Designing a minibinder against a threonyl-tRNA synthetase editing domain

The target is a threonyl-tRNA synthetase editing domain-containing protein from Ectothiorhodospiraceae.

Target sequence, possibly one domain of the protein: MKLLMLHAERFGYRAQCAGDSGIAHPAHPPESSAAEAYPPALERSPSAGRVEAAVVVFVQVEGGDIERKARLVAKAARNIKWFAGKRSPSHIVLHSFAHLGGDSASPEAAEDILGHLARKIESKGCSVIQTPFGLSFALDIAIHEDPGAKVFKSI

Starting binder sequence: MEFKIKKITIEELLALAEKYGAKVVESDSEGVFFSLNGKLLDVSYGEAASDRIFKFEVEVVDLNLNDEDEDADEDYELANKFLNQ

This is the structural model for those sequences.
Amino acid sequence: MKLLMLHAERFGYRAQCAGDSGIAHPAHPPESSAAEAYPPALERSPSAGRVEAAVVVFVQVEGGDIERKARLVAKAARNIKWFAGKRSPSHIVLHSFAHLGGDSASPEAAEDILGHLARKIESKGCSVIQTPFGLSFALDIAIHEDPGAKVFKSI
Amino acid sequence: MEFKIKKITIEELLALAEKYGAKVVESDSEGVFFSLNGKLLDVSYGEAASDRIFKFEVEVVDLNLNDEDEDADEDYELANKFLNQ
């Protein structure tokens, strides 16, 4: 499992359909403000939203990770708690991302492991947002400038 | 479930694990996983309290990740034996 942990001033996500039959995204012009393209918390939906003062975690679940699922969920939760504990974020965002350099697991294994990870982080008293699986996203990320705002872990 | 161990050294932690028959499954710079009685013990190295003394946090982890574990009281007792008794 590979983790890219980001301390974000803001994180915007908007799902895009793989074709014309998927989840509809907001019909916003390209010149729209971030608030119109990435709805704030009270208007946030599974397909589009914005989170302020977040810890955003890009997660690649790799081939073979399912065979050590319990340990990986525990290690990932520890690393995320450590990263978040320095920053007091409003939310922890889990975003499945298959392009962190490893061999990706099946979508089913990735969804299973990330679901358990989300519940484990929530059990530690954090608010978790998990972006939907199987969608392409337009992303808007403002990362804090501090040296520790970006941490990569291979676990 | 999370438990906090008293301030001890890593050497004392390993001696405690040996005393209770806990086996090392995996270790790194951030903690140790032990196997004991078919459960996984997740032992995290906390911030150093002073010198070479660390606060350890222990969590009992079900290997199947079941949230509705009927053995929760046994897991609590197991972690307490490991921590302080």
């Amino acid at each position: 499992m590979k983790l890219l942990m980001l301390h974000a001033e803001r994180f915007g996500y908007r799902a895009q359909c793989a074709g014309d039959s998927g989840i509809a995204h907001p019909a916003h012009p390209p010149e729209s403000s971030a608030a119109e393209a990435y709805p704030p918390a009270l208007e946030r939906s599974p397909s589009a939203g914005r989170v302020e003062a977040a810890v955003v975690v890009f997660v690649q679940v790799e081939g073979g990770d399912i065979e050590r699922k319990a340990r990986l969920v525990a290690k990932a939760a520890r690393n995320i708690k450590w990263f978040a504990g320095k920053r007091s974020p409003s939310h922890i965002v889990l975003h499945s991302f298959a392009h962190l350099g490893g061999d990706s697991a099946s979508p089913e294994a990735a969804e299973d492991i990330l679901g358990h990870l989300a519940r484990k982080i929530e059990s530690k008293g954090c608010s978790v947002i998990q972006t939907p699986f199987g969608l392409s996203f337009a992303l808007d990320i403002a990362i804090h400038e501090d040296p520790g705002a970006k941490v990569f872990k291979s676990i | 479930m999370e438990f906090k161990i008293k301030k001890i050294t890593i050497e004392e932690l390993l001696a405690l694990a040996e005393k209770y028959g806990a086996k090392v499954v995996e270790s790194d710079s951030e903690g140790v996983f032990f196997s004991l009685n078919g459960k996984l013990l997740d032992v995290s190295y906390g911030e150093a309290a002073s010198d070479r003394i660390f606060k350890f946090e222990v969590e009992v982890v079900d290997l199947n990740l079941n949230d509705e574990d009927e053995d929760a009281d046994e897991d609590y007792e197991l972690a307490n034996k490991f921590l302080n008794q």

All structures and binding outcomes here are computed predictions, not measurements.

Q: Is E59→I + L65→M likely to strengthen binding of the starting design, our first reference?

A: No, it probably weakens it. The swaps remove an acid from the binder's fifth strand and put a more flexible hydrophobic side chain in a loop. Neither design has a reliable modelled placement on the target, so contacts cannot explain the drop.

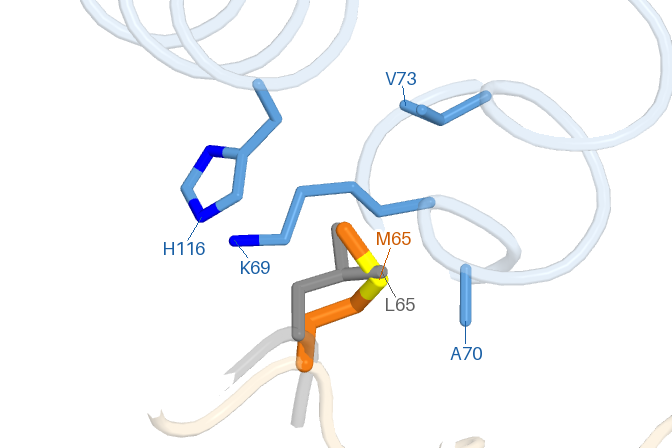
L65→M beside target K69, A70, V73 and H116, with the old side chain gray, the new one orange and target residues blue, as in all close-ups. Here and below, any dashes link polar atoms that lie close in one sampled model; the text goes by what most predictions agree on, which may be fewer bonds.

Q: E26→F + E59→I would impair recognition of the target. True?

A: True, recognition is predicted to suffer. Acids on the binder's second and fifth strands both become hydrophobic. The placement remains uncertain, so no particular contact can be blamed, and the starting design stays the reference.

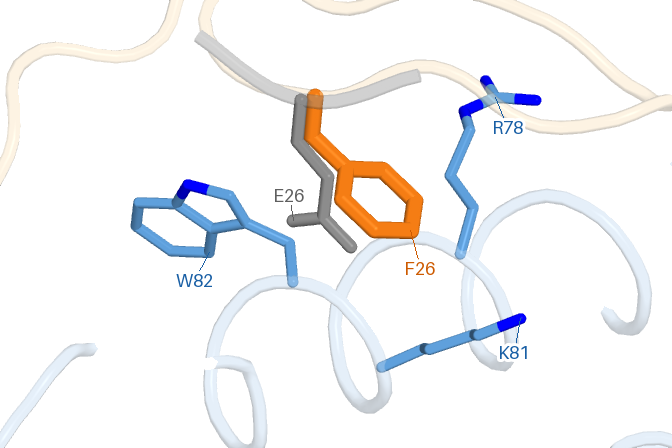
E26→F near target R78, K81 and W82, with the old binder overlaid on the new pose.

Q: Does E26→R + E30→G undermine the reference's prospects of binding?

A: Yes, the prediction is that it does. One swap reverses a strand charge and the other strips an acid from a loop. Lost negative charge may matter, but there is still no dependable pose to check that against.

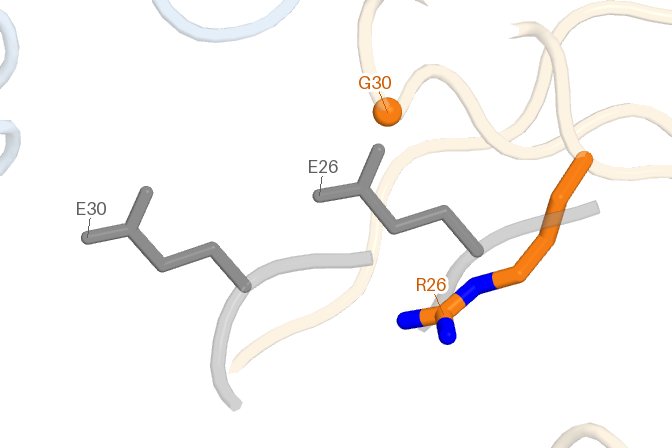
E26→R + E30→G, with the old binder overlaid on the new pose and no target residue near enough to draw.

Q: Is E2→K + V61→I likely to strengthen binding?

A: Yes, likely, and this design becomes the reference. A credible pose now appears, with binder E26 forming salt bridges to target R71 and K75, and binder E59 to target K120. The new I61, on the fifth strand, only grazes target A70, A74 and K120. K2, on the first strand, lies near target K124, where two positive charges should repel. These contacts do little to explain the gain, and neither swap can be credited alone.

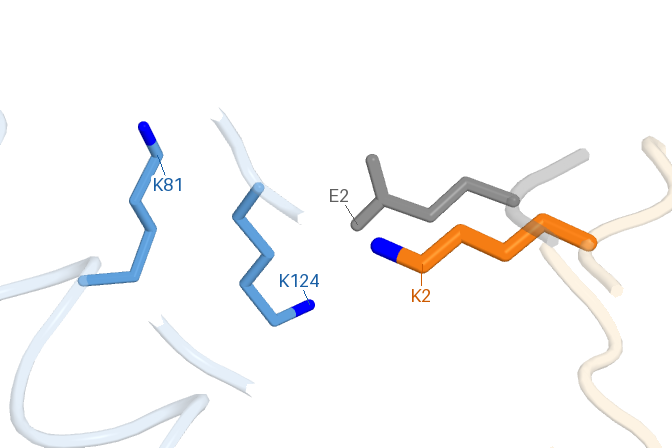
E2→K with target K81 and K124.

Q: E26→R + E59→R would impair recognition of the target. True?

A: True, predicted recognition is severely impaired. In the reference, binder E26 lies against target K75 and pairs with it and R71, while binder E59 pairs with target K120. Arginines would face these basic helix residues with the same charge, which plausibly explains why the model no longer settles on a pose.

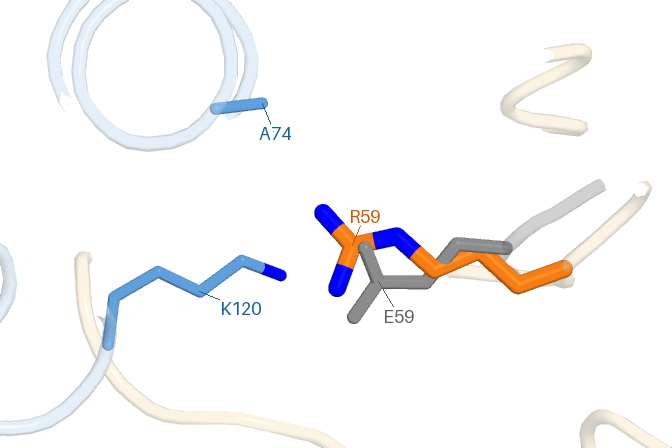
E59→R near target A74 and K120, with the variant overlaid on the earlier design's pose.

Q: Does E26→D + E59→D undermine what the reference does well?

A: Yes, it is expected to. Both positions stay negative, but each side chain is a carbon shorter. The pose that held salt bridges to target R71, K75 and K120 becomes uncertain. Charge alone seems insufficient, and glutamate's reach may help at one or both positions.

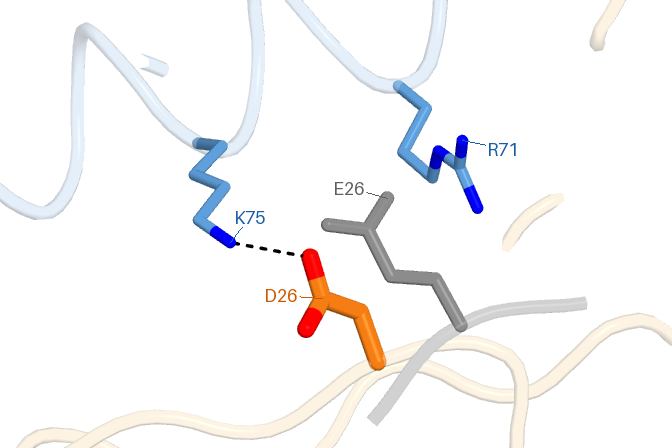
E26→D with target R71 and K75.

Q: Is L63→P + E68→S likely to strengthen binding?

A: Yes, likely, and both loop swaps are carried forward. Binder P63 brushes target A70 as lightly as the leucine did, and binder position 68 has no lasting contact before or after. Elsewhere, binder E30 gains a salt bridge to target K153, and binder S44 settles against target R78. Proline restricts the backbone, so a better organized loop is one possible, indirect cause.

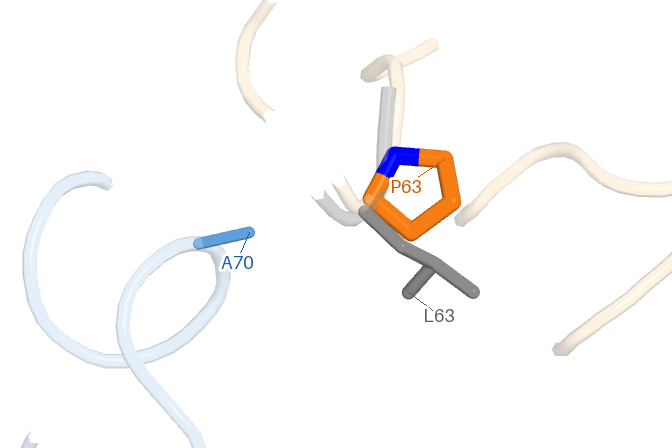
L63→P with target A70.

Q: E26→D + F33→Y would impair recognition of the target. True?

A: True, and the predicted loss is large. Binder F33, on the third strand, rests against target R71, A74 and K75. Tyrosine instead lies against K75 and R78, hydrogen bonding to R78 and the K75 backbone. Binder D26 leans on target R71 and keeps salt bridges to R71 and K75, but loses the one E26 now makes to R68.

The neighbors shift too. Binder V25 trades packing against target R71 for a backbone hydrogen bond, binder D28 moves its salt bridge from target K75 to R78, and binder E30 loses target K153. The new polar contacts apparently do not repay the disturbed fit.

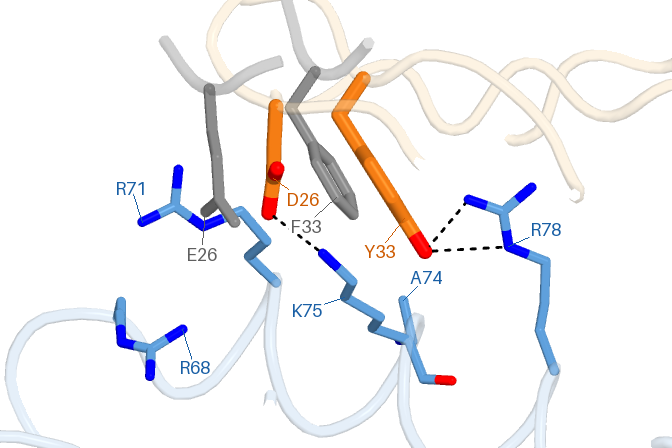
E26→D + F33→Y with target R68, R71, A74, K75 and R78.

Q: Does F33→H + L65→D undermine what the reference does well?

A: Yes, badly, according to the prediction. Binder F33 covers target A74 and the stems of R71 and K75, while binder L65 nestles among target K69, A70, V73 and H116. With polar side chains at both positions, no trustworthy pose remains. Even this basic surface seems to need nonpolar cover, though the two swaps cannot be separated.

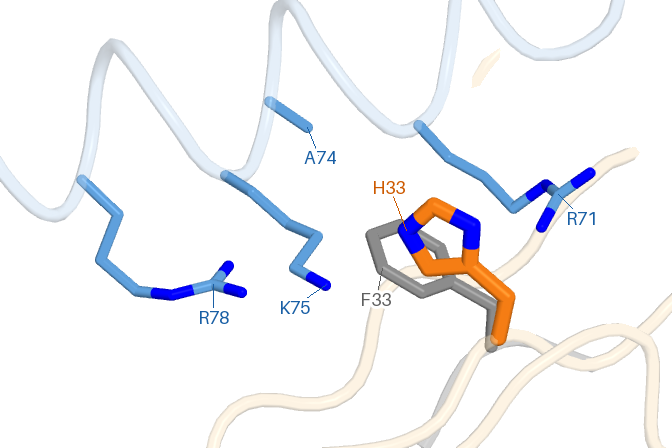
F33→H near target R71, A74, K75 and R78, with the variant overlaid on the earlier design's pose.

Q: Is D28→E + E59→Q likely to strengthen binding?

A: No, it probably weakens it. On the binder's second strand, E28 keeps the salt bridge to target K75 and adds some packing there. Neutral Q59 offers target K120 only a hydrogen bond in place of a salt bridge, a plausible cost. The contacts of binder E30 with target K153 and binder S44 with target R78 also disappear.

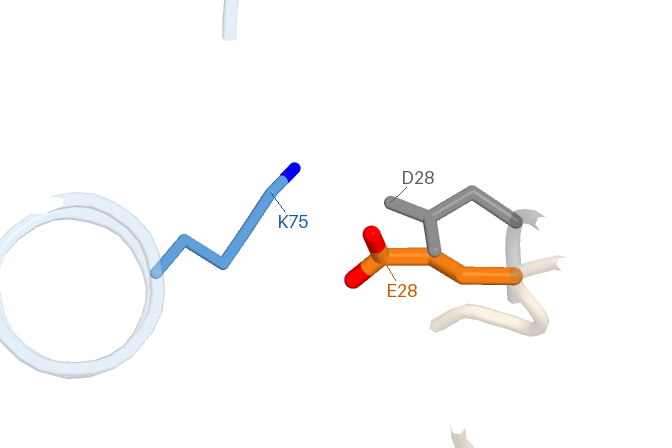
D28→E with target K75.

Q: D28→E + E59→K would impair recognition of the target. True?

A: True, the model expects poorer recognition. Binder E28 now touches target K75 without a salt bridge, and binder K59 puts a positive charge beside target K120 and K124, where glutamate supplied attraction. Binder E30 and S44 again lose target K153 and R78. Repulsion is a reasonable explanation, but D28→E is shared with the previous design and may contribute to both losses.

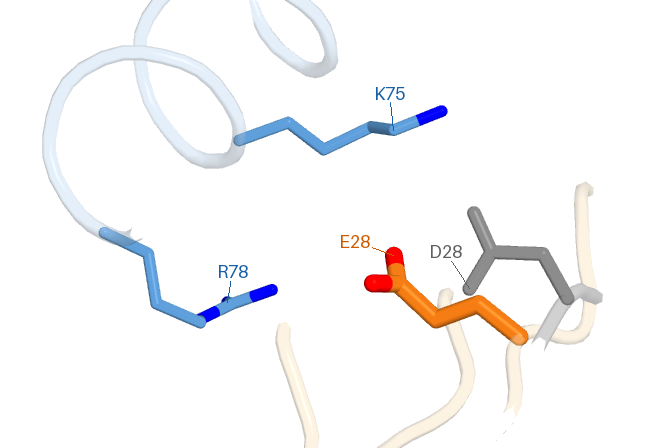
D28→E with target K75 and R78.

Q: Does E26→K + S44→E undermine what the reference does well?

A: Yes, the predicted damage is large, and the placement becomes unreliable. Binder E26 sits among target R68, R71 and K75, a cluster likely to repel lysine. Binder S44, on the fourth strand, touches target R78. A glutamate there might seem a natural partner for arginine, but any benefit fails to rescue this design.

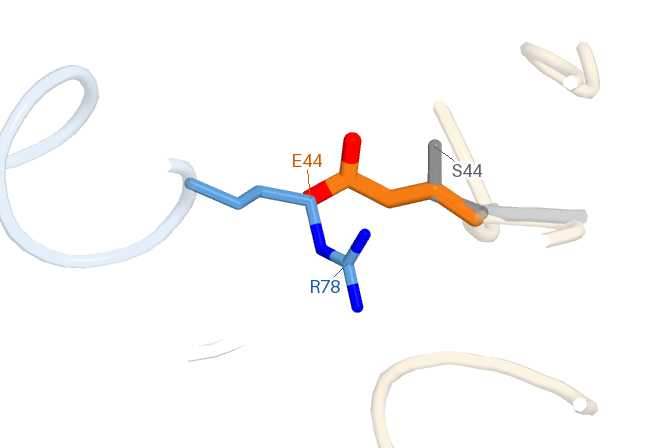
S44→E near target R78, with the variant overlaid on the earlier design's pose.

Q: Is I5→L + Y20→L likely to strengthen binding?

A: Yes, likely, making this the new reference. Binder position 5 is in a loop and position 20 in the first helix, and neither keeps a consistent contact with the target before or after. The salt bridge from binder E30 to target K153 is lost, so it appears dispensable. These contacts do not explain the gain, which may arise within the binder's own fold.

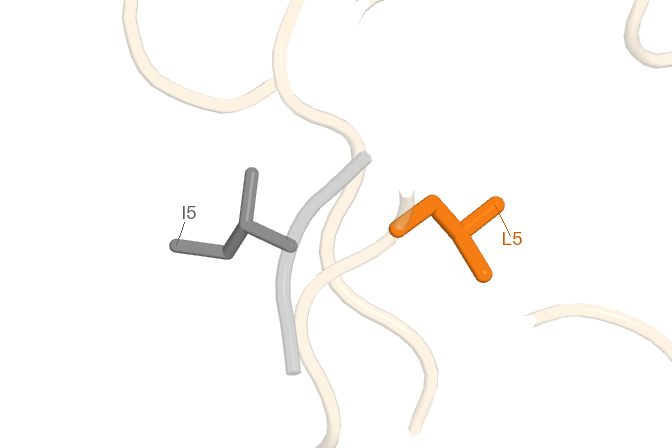
I5→L, with the old binder overlaid on the new pose and no target residue near enough to draw.

Q: E59→D + L65→G would impair recognition of the target. True?

A: True, recognition is computed to decline. Binder D59 retains the salt bridge to target K120. Glycine, however, has no side chain to fill leucine's place among target K69, A70, V73 and H116, and makes only a backbone hydrogen bond to H116. Binder L40 also comes away from target A70. Lost hydrophobic packing is a likely cost, although the shorter acid may share the blame.

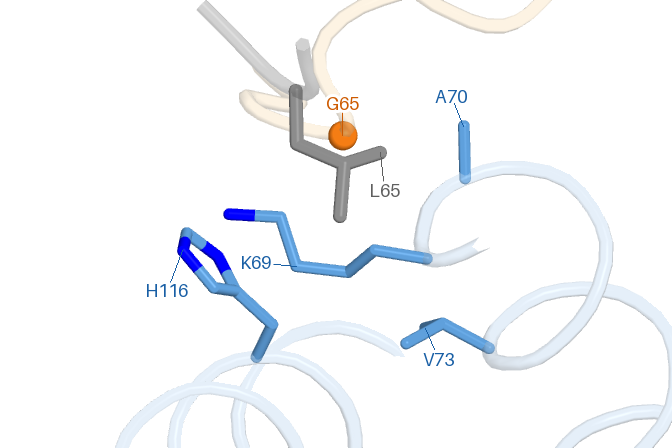
L65→G with target K69, A70, V73 and H116.

Q: Does E26→D + F33→Y, applied to the current reference, undermine what it does well?

A: Yes, the predicted loss is again large. Binder D26 preserves the salt bridges to target R71 and K75. Binder Y33 gives up target R71 and A74, lying against K75 and R78 and hydrogen bonding to R78. Binder E30 exchanges its salt bridge to target R78 and hydrogen bond to N79 for packing and a backbone hydrogen bond at R78.

In both designs with these swaps, binder positions 25 and 33 stop packing against target R71. That suggests the original nonpolar fit matters more than extra hydrogen bonds.

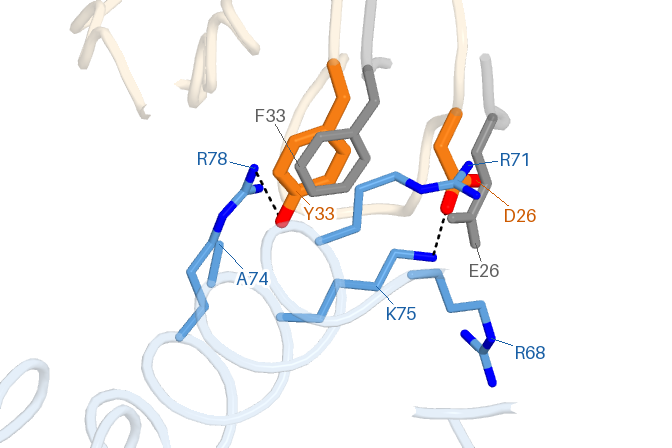
E26→D + F33→Y with target R68, R71, A74, K75 and R78.

Q: Is D42→L + L65→F likely to strengthen binding?

A: No, it probably weakens it greatly. Binder D42, on the fourth strand, forms a salt bridge to target R78, whereas leucine only skims A74 and R78. Binder F65 touches the same target residues as L65, but binder L40 loses target A70. New contacts from binder E26, E30 and I61, to target R68, K153 and A74 respectively, do not compensate. The missing salt bridge, the bulkier ring or both could be responsible.

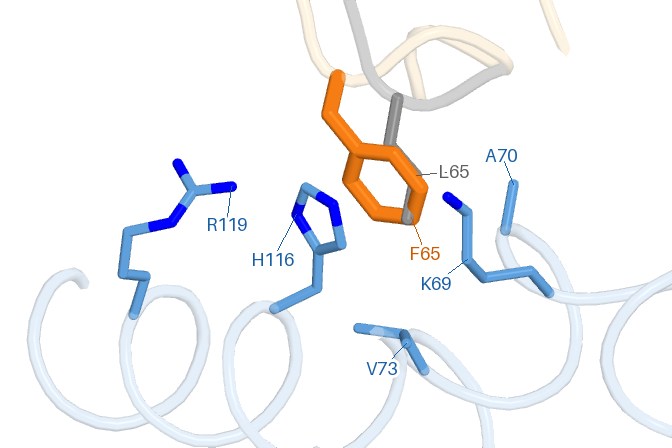
L65→F with target K69, A70, V73, H116 and R119.

Q: V25→M + E26→Q would impair recognition of the target. True?

A: True, the predicted impairment is severe, with no dependable pose left. On the binder's second strand, V25 rests against target R71 while E26 pairs with R71 and K75. Glutamine keeps glutamate's length but not its charge, so length alone seems insufficient too. The longer methionine may also fit poorly against R71.

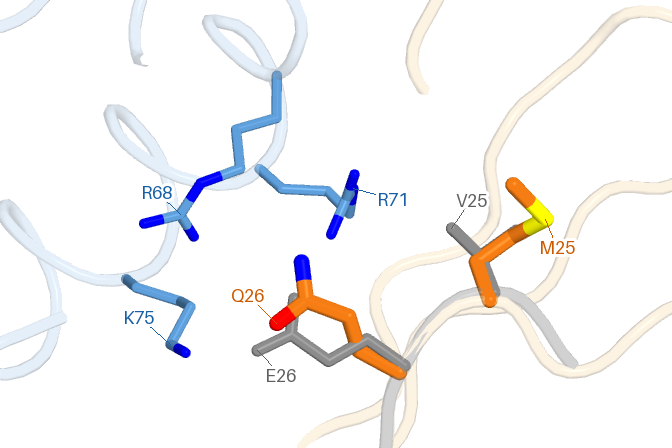
V25→M + E26→Q near target R68, R71 and K75, with the variant overlaid on the earlier design's pose.

Q: Does K2→E + E59→D undermine what the reference does well?

A: Yes, the prediction says so. Restoring binder E2 replaces apparent repulsion from target K124 with salt bridges to K81 and K124, and binder D59 still pairs with target K120. Yet binder L65 slips off target V73. The altered charge pairs may draw the binder away from its best packing, so added salt bridges are no guarantee of improvement.

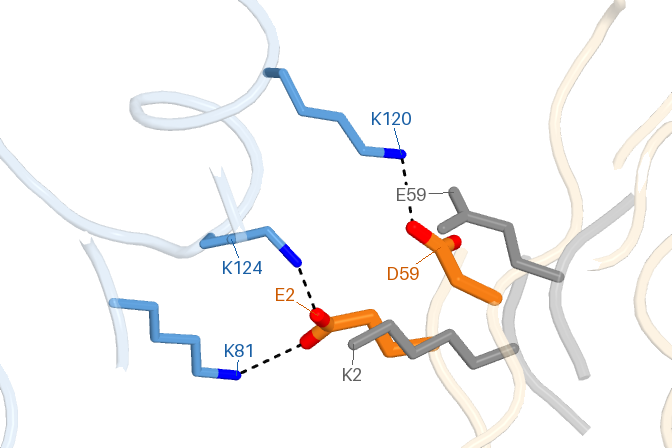
K2→E + E59→D with target K81, K120 and K124.

Q: Is I8→M + S44→P likely to strengthen binding?

A: Yes, likely, and both swaps are kept. Binder position 8, in a loop, makes no persistent target contact as either residue. Binder P44 lies against target R78 as serine did, and its nonpolar ring may suit the arginine's carbon stem, though neither swap is tested alone. Binder E30 loses its bonds to target R78 and N79, which suggests they are not essential.

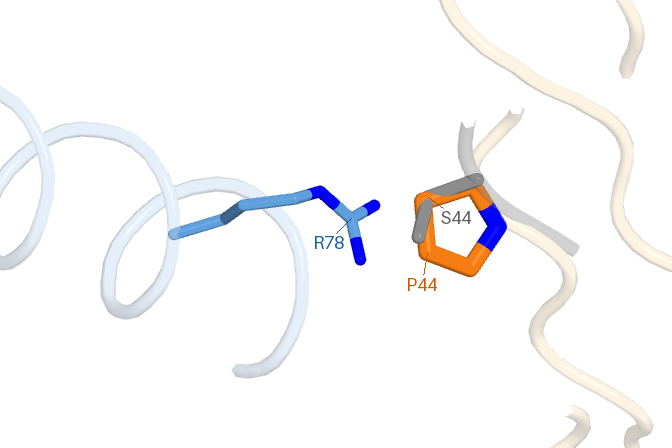
S44→P with target R78.

This last design is the best overall, with a confidently modelled interface and far better predicted binding than the start. It carries E2→K + I5→L + I8→M + Y20→L + S44→P + V61→I + L63→P + E68→S.

Final binder sequence: MKFKLKKMTIEELLALAEKLGAKVVESDSEGVFFSLNGKLLDVPYGEAASDRIFKFEVEVIDPNLNDSDEDADEDYELANKFLNQ

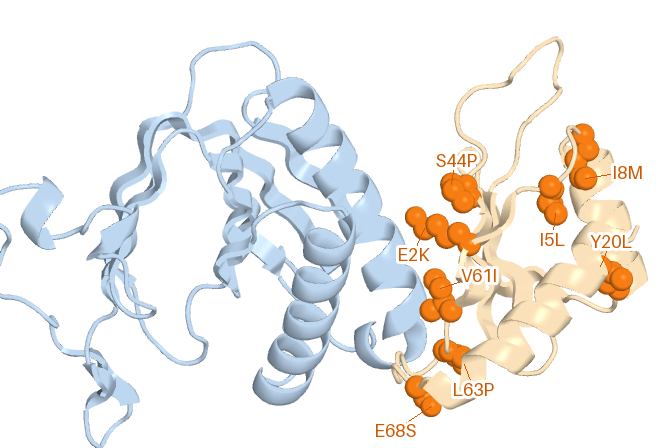
The whole final complex, with the target pale blue, the binder pale orange and side chains that differ from the start as orange spheres.

The predictions favor a binder that meets this target's basic helices with well placed acids. Binder E26 pairs with target R68, R71 and K75, binder D28 with target K75, binder D42 with target R78, and binder E59 with target K120. Every design that changes one of these acids fares worse, even when the charge is kept, although each also carries a second swap.

They also favor snug nonpolar side chains among those charges: binder V25 against target R71, binder F33 against target R71, A74 and K75, binder L40 against target A70 and R71, binder P44 against target R78, and binder L65 against target K69, A70, V73 and H116. Binder K2 can stay despite its nearness to target K124, and changes away from the interface are worth exploring.

On these predictions, avoid positive or neutral residues at binder positions 26 and 59, shortening those glutamates, more polar rings at 33, and replacing leucine at 65. Above all, avoid trading the nonpolar fit for extra hydrogen bonds or salt bridges.